The target is the N-acetyltransferase GCN5 from Enterobacteriaceae.

Target sequence: MVSKPVVSKSIDVLSLRPARTSDMPLIEQIYQSARPDLQWIDGEQALIETVRQQQWYMMQQSSGEQHPNAMHFMVERAGSNVGTVMVDFGLNEARVIFIAMLPQARGQGYGRLILQQLQVAARKVGCPLSATVWRMNHDAQRLYLALGFRCEEQGAVADKWVWYPSDS

Starting minibinder sequence: MESLEEFMKEKGLRIASSHRKENDEGELYVFALYSEKGLYIAFYRKRKGDKKYRVPIVRFTLN

Here is the predicted structure of the unmutated complex.
């Protein structure tokens, strides 16, 4: 990276703060709003909602067990919550466990700005940056590809995408 | 390069969270530092064989 972007709008627009317990209802809303894959399941709405709640509960359990040191932040614009990001900064990689904006805040480049700053951090530390990307989230896949990530591992419903500082 | 305590005092930052990772390749301390002035993340990294920590600090919020 030859220079930092000159973006006066992004300087005014976003800040991150540590998530608090009181943020959990909003974080769940953001998580569920980012799950388009459940809309492909043929079934009753009550069953679909049960599956969504169960997957949210399992996500909370799994992230606590697999990433006990993950840091969780709320993304704010002008003092209002617009999204969330959860990152595990490890010795050999920084891993984006989850990143998403509220539906009304999508399409404005916020995810790109946050990911670019995480790439700056990963480059300074000297480690790769990885992310878990849901397979049905084609918009996110295009964004990660444009930022120089590559899909390196395929899972059942989500894939691991990795960016290496030496490649960009 | 200033000590973490001096940097925090200068910027008015508090430690919001921190952790340590280690393996056979080295060790890393990570500090999330926060105040109304923004979020900073400080990385104290020392690879095996190094004598000193590399200490990048990354700002994640605006001014």
């Amino acid at each position: 990276m030859v220079s930092k972007p000159v973006v006066s709008k992004s300087i005014d627009v976003l800040s991150l703060r540590p998530a608090r317990t009181s943020d959990m209802p909003l974080i769940e809303q953001i998580y569920q709003s980012a799950r388009p894959d459940l809309q492909w399941i043929d079934g009753e709405q009550a069953l679909i909602e049960t599956v969504r709640q169960q997957q949210w509960y399992m996500m909370q359990q799994s992230s606590g067990e697999q990433h006990p040191n993950a840091m969780h932040f709320m993304v704010e614009r002008a003092g209002s919550n617009v999204g969330t990001v959860m990152v595990d900064f490890g010795l050999n990689e920084a891993r984006v466990i989850f990143i998403a904006m509220l539906p009304q805040a999508r399409g404005q480049g916020y995810g790109r700005l946050i990911l670019q700053q995480l790439q700056v951090a990963a480059r300074k530390v000297g480690c790769p940056l990885s992310a878990t990307v849901w397979r049905m989230n084609h918009d996110a896949q295009r964004l990660y590809l444009a930022l120089g990530f590559r899909c390196e591992e395929q899972g059942a419903v989500a894939d691991k995408w990795v960016w290496y500082p030496s490649d960009s | 390069m200033e000590s973490l305590e001096e940097f925090m005092k200068e910027k008015g930052l508090r430690i919001a969270s921190s952790h340590r990772k280690e393996n056979d390749e080295g060790e890393l301390y990570v500090f999330a530092l926060y105040s109304e002035k923004g979020l900073y993340i400080a990385f104290y990294r020392k690879r095996k064989g190094d004598k000193k920590y590399r200490v990048p600090i990354v700002r994640f919020t605006l001014n």

Every structure and outcome here is computed rather than measured, so each statement about binding is a prediction.

Q: With the starting binder as the baseline, what does N23K+E27T+L62M do?

A: It is expected to hurt, and the baseline stays. Binder N23, on strand 1, rests against target L91, which K23 only grazes, as does position 27 before and after. In the binder's tail, M62 trades packing against target L14 for a backbone hydrogen bond and reaches target L113 and Q117. Losses elsewhere, including binder A32's contact with target F73, may outweigh those gains.

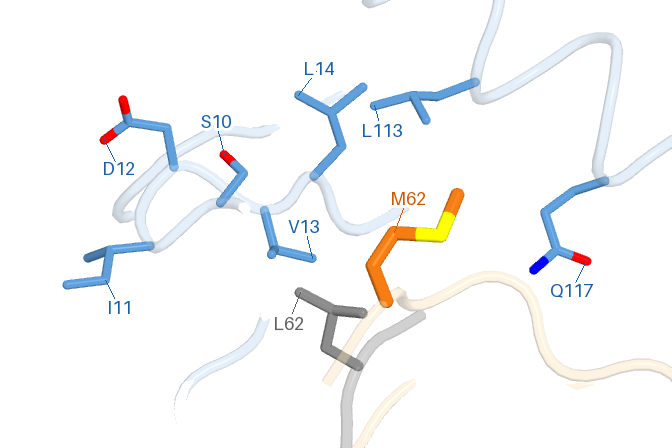
L62M near target L14, L113 and Q117, with the old side chain gray, the new one orange and target residues blue. Each close-up shows one of several predicted models, with close polar atoms joined by dashes; the text counts only contacts that most of the models share.

Q: How does N23D+V30F+I41V fare?

A: It is expected to hurt badly, leaving no reliable bound arrangement. In the baseline, V30 and I41 project from the binder's middle strands onto a hydrophobic patch of target M71, F73 and F89. Phenylalanine may crowd that patch while valine underfills it, though the new charge beside target L91 could also contribute.

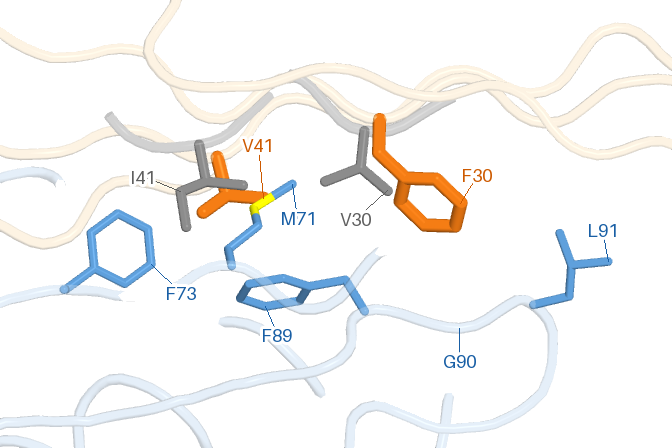
V30F+I41V with target M71, F73 and F89.

Q: What follows from R59A+F60N?

A: The pair is expected to hurt severely, and the binder cannot be placed with confidence. Baseline R59 makes a backbone hydrogen bond with target Q117, while F60, at the start of the binder's tail, lies against target L16, Q117 and L118. Small, polar asparagine is probably a poor substitute for a ring among leucines.

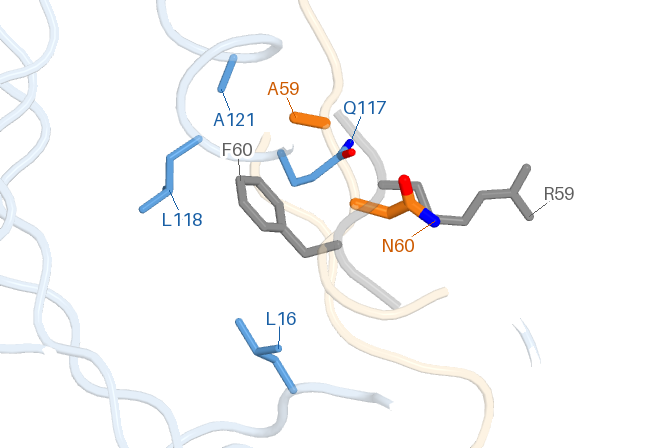
R59A+F60N laid onto the earlier design's pose, with target L16, Q117 and L118.

Q: What about S18Q+Y34F?

A: It is expected to make little difference, so the baseline stands. Binder position 18 still only brushes target M71. On binder strand 2, F34 covers target R17 and P18 as tyrosine does, suggesting that the hydroxyl is dispensable.

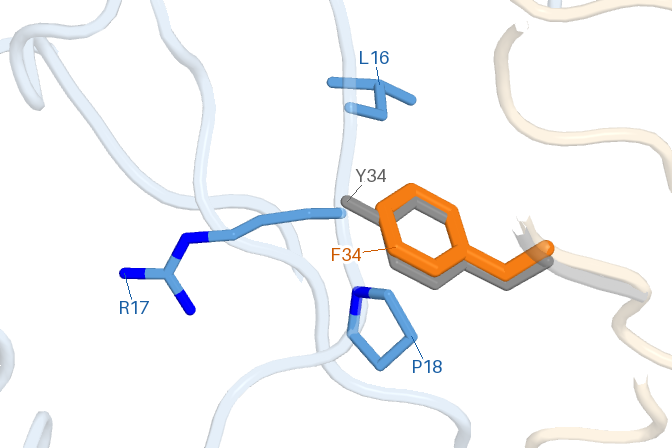
Y34F beside target L16, R17 and P18.

Q: How does G26Q+P56Y compare?

A: It is expected to help greatly, and becomes the baseline. On binder strand 2, Q26 supplies a side chain where glycine has none, leaning on target L91 and hydrogen-bonding to target N92. On strand 4, Y56 keeps proline's partners, target K124 and V125, while binder I57 gains a backbone hydrogen bond with K124. Tyrosine may seat this strand better than proline does, but the effects of the two edits cannot be separated.

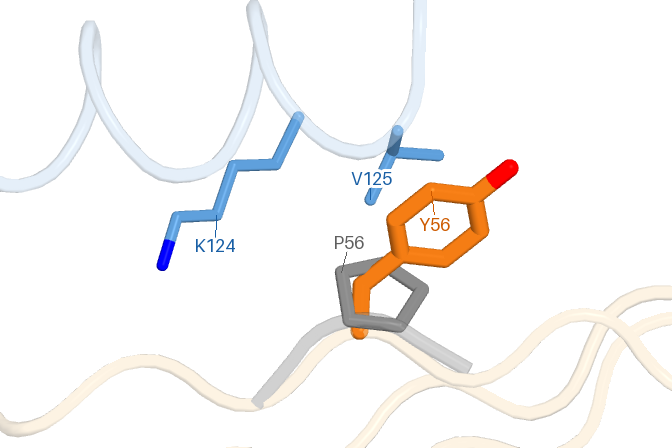
P56Y beside target K124 and V125.

Q: On this baseline, what does F43Y+F60N do?

A: This design is expected to hurt considerably. Binder Y43, on strand 3, retains target F89 and V125 but loses A121. Binder N60 retains target L16 and Q117 but loses L118. F60N again accompanies a large setback, which suggests that the missing ring matters, although it has not been changed alone.

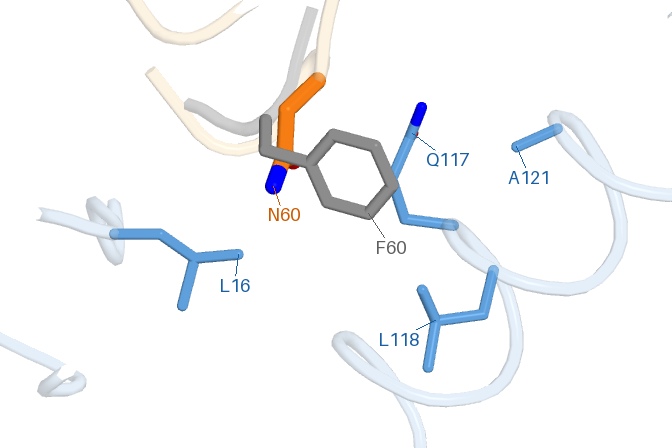
F60N among target L16, Q117, L118 and A121.

Q: What comes of H19L+Q26M+Y34D?

A: These edits are expected to hurt. On binder strand 1, L19 touches target N69 and M71 but cannot reproduce histidine's hydrogen bond to the target F89 backbone. Binder M26 gives up the bond to target N92 and most contact with L91, and D34 keeps target P18 but loses R17. Each loss could matter.

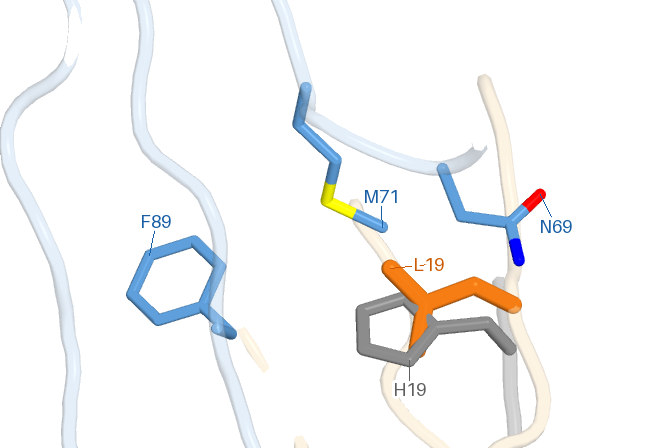
H19L with target N69, M71 and F89.

Q: Where does A32I+I41R+R45V lead?

A: It is expected to hurt greatly, with no dependable pose. In the baseline, binder A32 fits against target M71 and F73, I41 against target F89, and R45 against target V125. Extra bulk at 32 and a charge at 41 probably disrupt the hydrophobic center, although neither is tested alone.

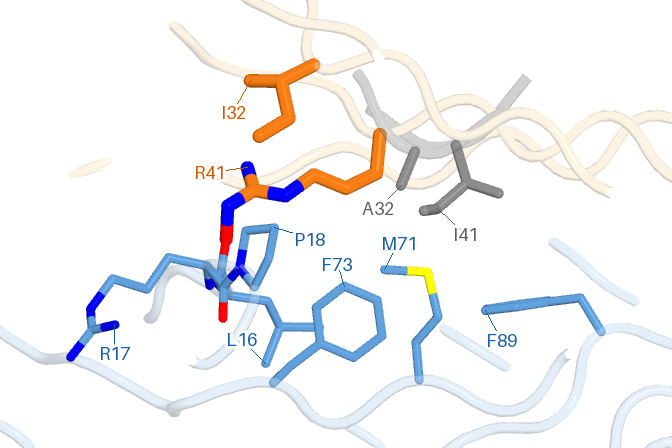
A32I+I41R near target M71, F73 and F89.

Q: What happens with H19R+F43E?

A: It is expected to leave binding about the same, and neither edit is kept. Binder R19 hydrogen-bonds to the backbone of target N69 and A70 instead of F89, and lies along N69 and M71. Binder E43 loses target A121 and only skims F89 and V125. The new hydrogen bonds, including ones from binder K21 and R45 to the target backbone, may offset that lost packing.

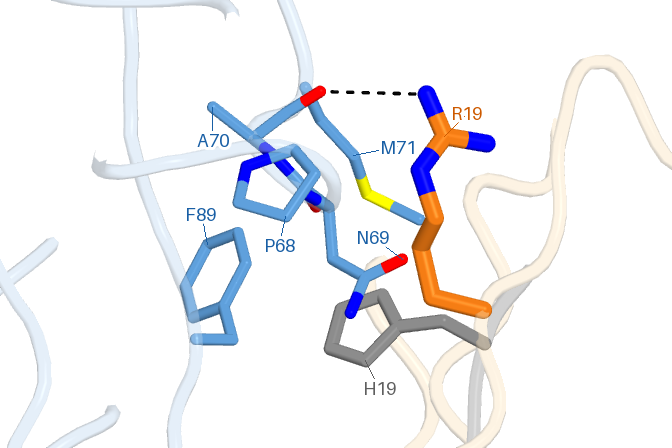
H19R beside target N69, A70 and M71.

Q: How does L28N+F60N+L62I turn out?

A: The trio is expected to hurt severely. On binder strand 2, N28 loses most of leucine's contact with target L91, and binder N60 keeps only target L16. Binder I62 preserves the backbone bond to target L14 and the contacts with L113, I114 and Q117, so the two swaps from hydrophobic to polar side chains are the likelier causes.

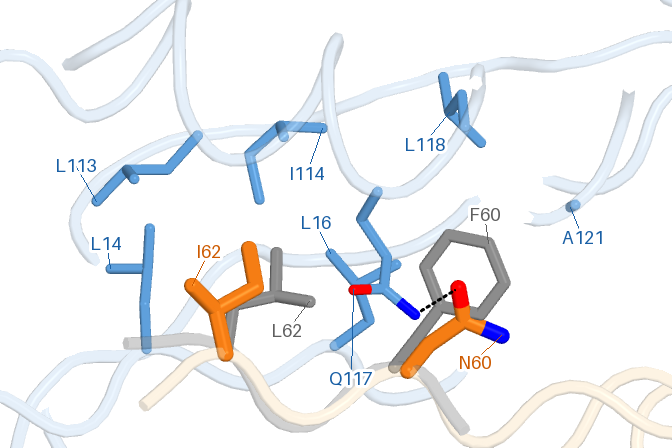
F60N+L62I with target L14, L16, I114, Q117 and L118.

Q: What is the effect of E22L+A32K?

A: The pair is expected to hurt badly, and no trustworthy complex emerges. Binder E22 hardly reaches target L91 in the baseline, so suspicion falls on A32K, which puts a long, charged side chain where a methyl group meets target M71 and F73.

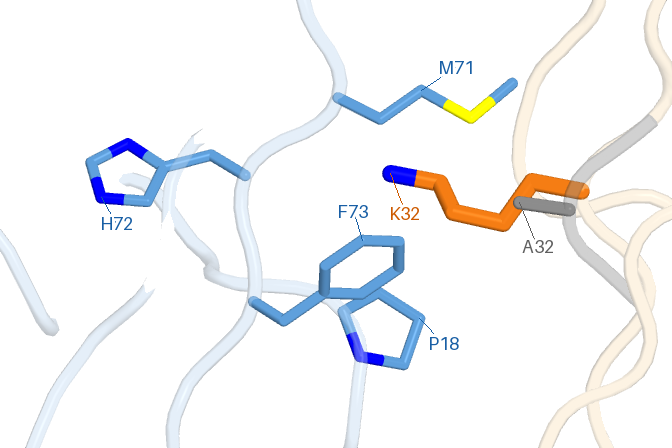
A32K near target P18, M71 and F73.

Q: What does N23E+R45N+L62E bring?

A: It is expected to hurt. Binder E23 keeps target L91 and adds a hydrogen bond to N92, but binder N45 lets go of target V125. Binder E62 has no lasting contact, whereas leucine meets target L14, L113, I114 and Q117. A charge probably suits that largely hydrophobic surface poorly. Nearby, binder F60 loses target L16, though R59 gains a salt bridge with target D12.

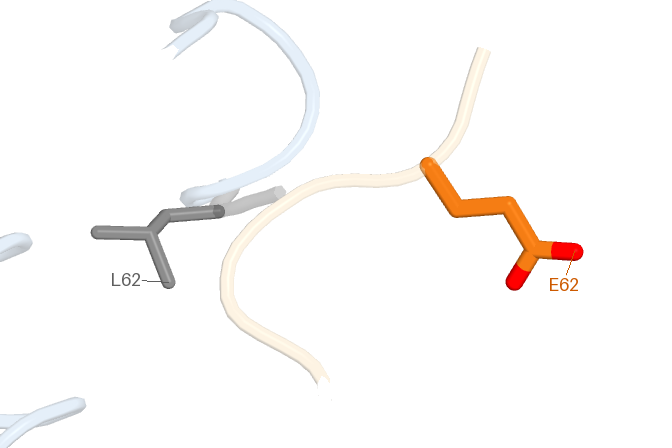
L62E, with the old binder laid onto the new pose and no target residue near enough to draw.

Q: How does S17P+Y56F compare with the baseline?

A: This pair is expected to hurt. Binder F56 only grazes target K124 and V125, hinting that a ring alone does not reproduce tyrosine's fit. Binder P17 loses serine's faint contact with target M71, and nearby H19 exchanges its bond to the target F89 backbone for one to N69. Proline lacks a backbone NH and may distort strand 1, so either edit could be responsible.

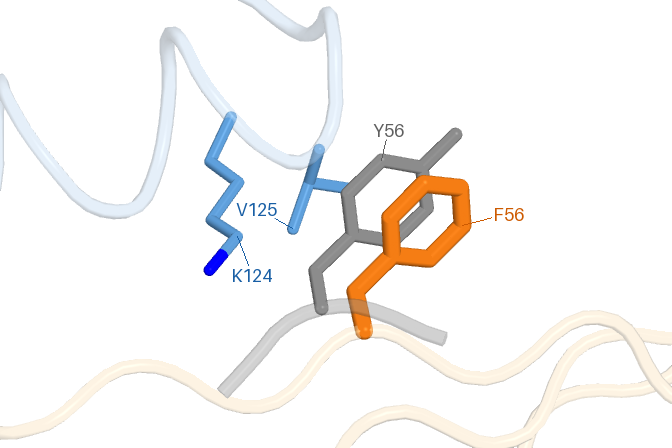
Y56F beside target K124 and V125.

Q: And E27Q+L39I+F43Y?

A: The design is expected to hurt. On binder strand 3, I39 keeps target L16 and F73 and adds R17 and P18, while Y43 again loses target A121. Binder Q27 drops a marginal contact with target L91, and K21 loses target N69. These mixed changes do not clearly explain the outcome.

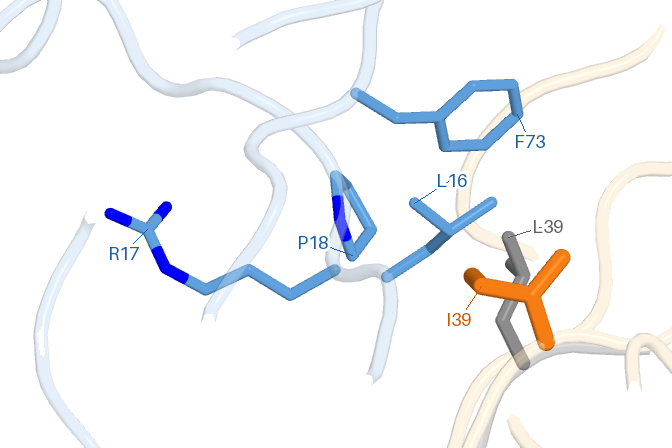
L39I with target L16, R17, P18 and F73.

Q: What results from A16V+K21Y+T61V?

A: It is expected to help, and all three edits join the baseline. On binder strand 1, Y21 replaces lysine's salt bridge to target D88 with hydrogen bonds to N69 and D88, while still covering N69, G90 and L91. A ring tipped with a hydroxyl plausibly suits this partly polar surface. Binder V16 stays against target P18, and V61 gains a backbone hydrogen bond to target Q117, so the benefit may have several sources.

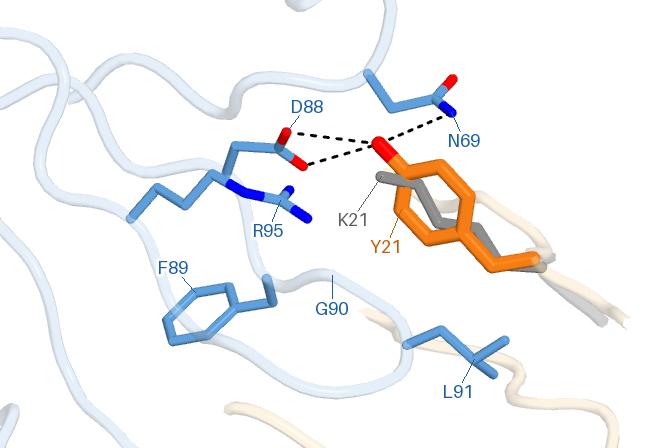
K21Y among target N69, D88, G90 and L91.

Q: On this baseline, how does Y21H+N63E fare?

A: It is expected to hurt, so the baseline holds. The shorter binder H21 keeps target G90 and L91 and bonds to the F89 backbone, but loses N69 and D88. At the binder's end, E63 leaves target D12, perhaps because the two negative charges repel, and only brushes target L113.

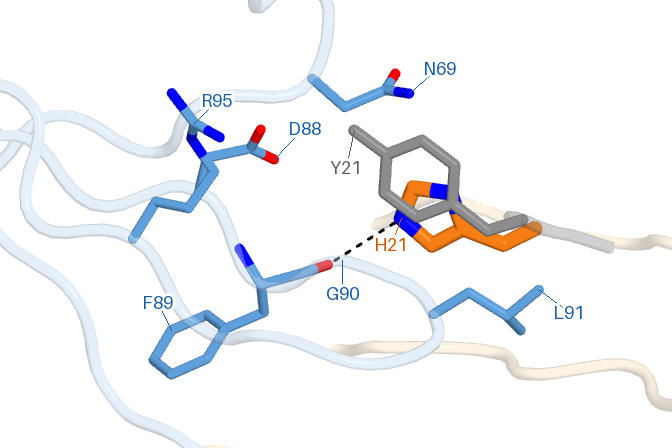
Y21H among target N69, D88, F89 and L91.

The best design overall carries A16V+K21Y+G26Q+P56Y+T61V. It is predicted to bind far better than the starting binder, with a confidently modelled interface.

Final minibinder sequence: MESLEEFMKEKGLRIVSSHRYENDEQELYVFALYSEKGLYIAFYRKRKGDKKYRVYIVRFVLN

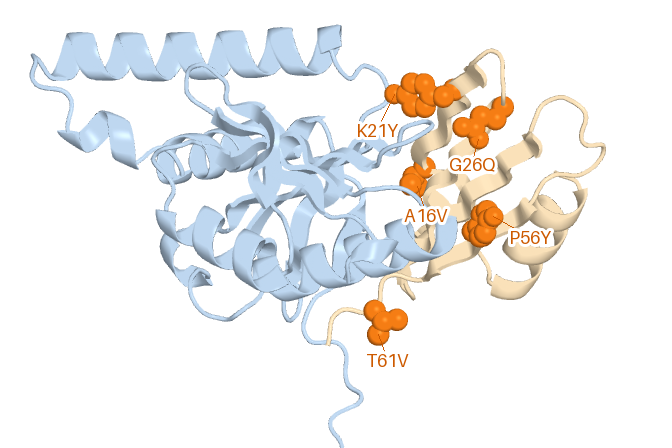
The whole final complex, with the target pale blue, the binder pale orange and the side chains that differ from the start as orange spheres.

For this target, the predictions favor a binder sheet with a compact hydrophobic center: V30, A32, L39 and I41 over target M71, F73 and F89. Designs that add bulk or charge at binder positions 30, 32 or 41 lose their reliable pose. In the binder's tail, the predictions favor F60 against target L16 and L118, and a hydrophobic side chain such as L62 near target L14 and I114, supported by backbone hydrogen bonds to target L14 and Q117.

Around that center, they favor side chains that both pack and hydrogen-bond: binder H19 at target N69 and F89, Y21 at target N69 and D88, and Q26 at target L91 and N92. Tyrosine is also preferred at binder position 56, against target K124 and V125, while either tyrosine or phenylalanine appears to serve at 34. Asparagine at 60, acidic residues at 62 or 63 and proline at 17 appear only in designs expected to hurt, and are best avoided. Because every design combines edits, these preferences for single positions remain inferences.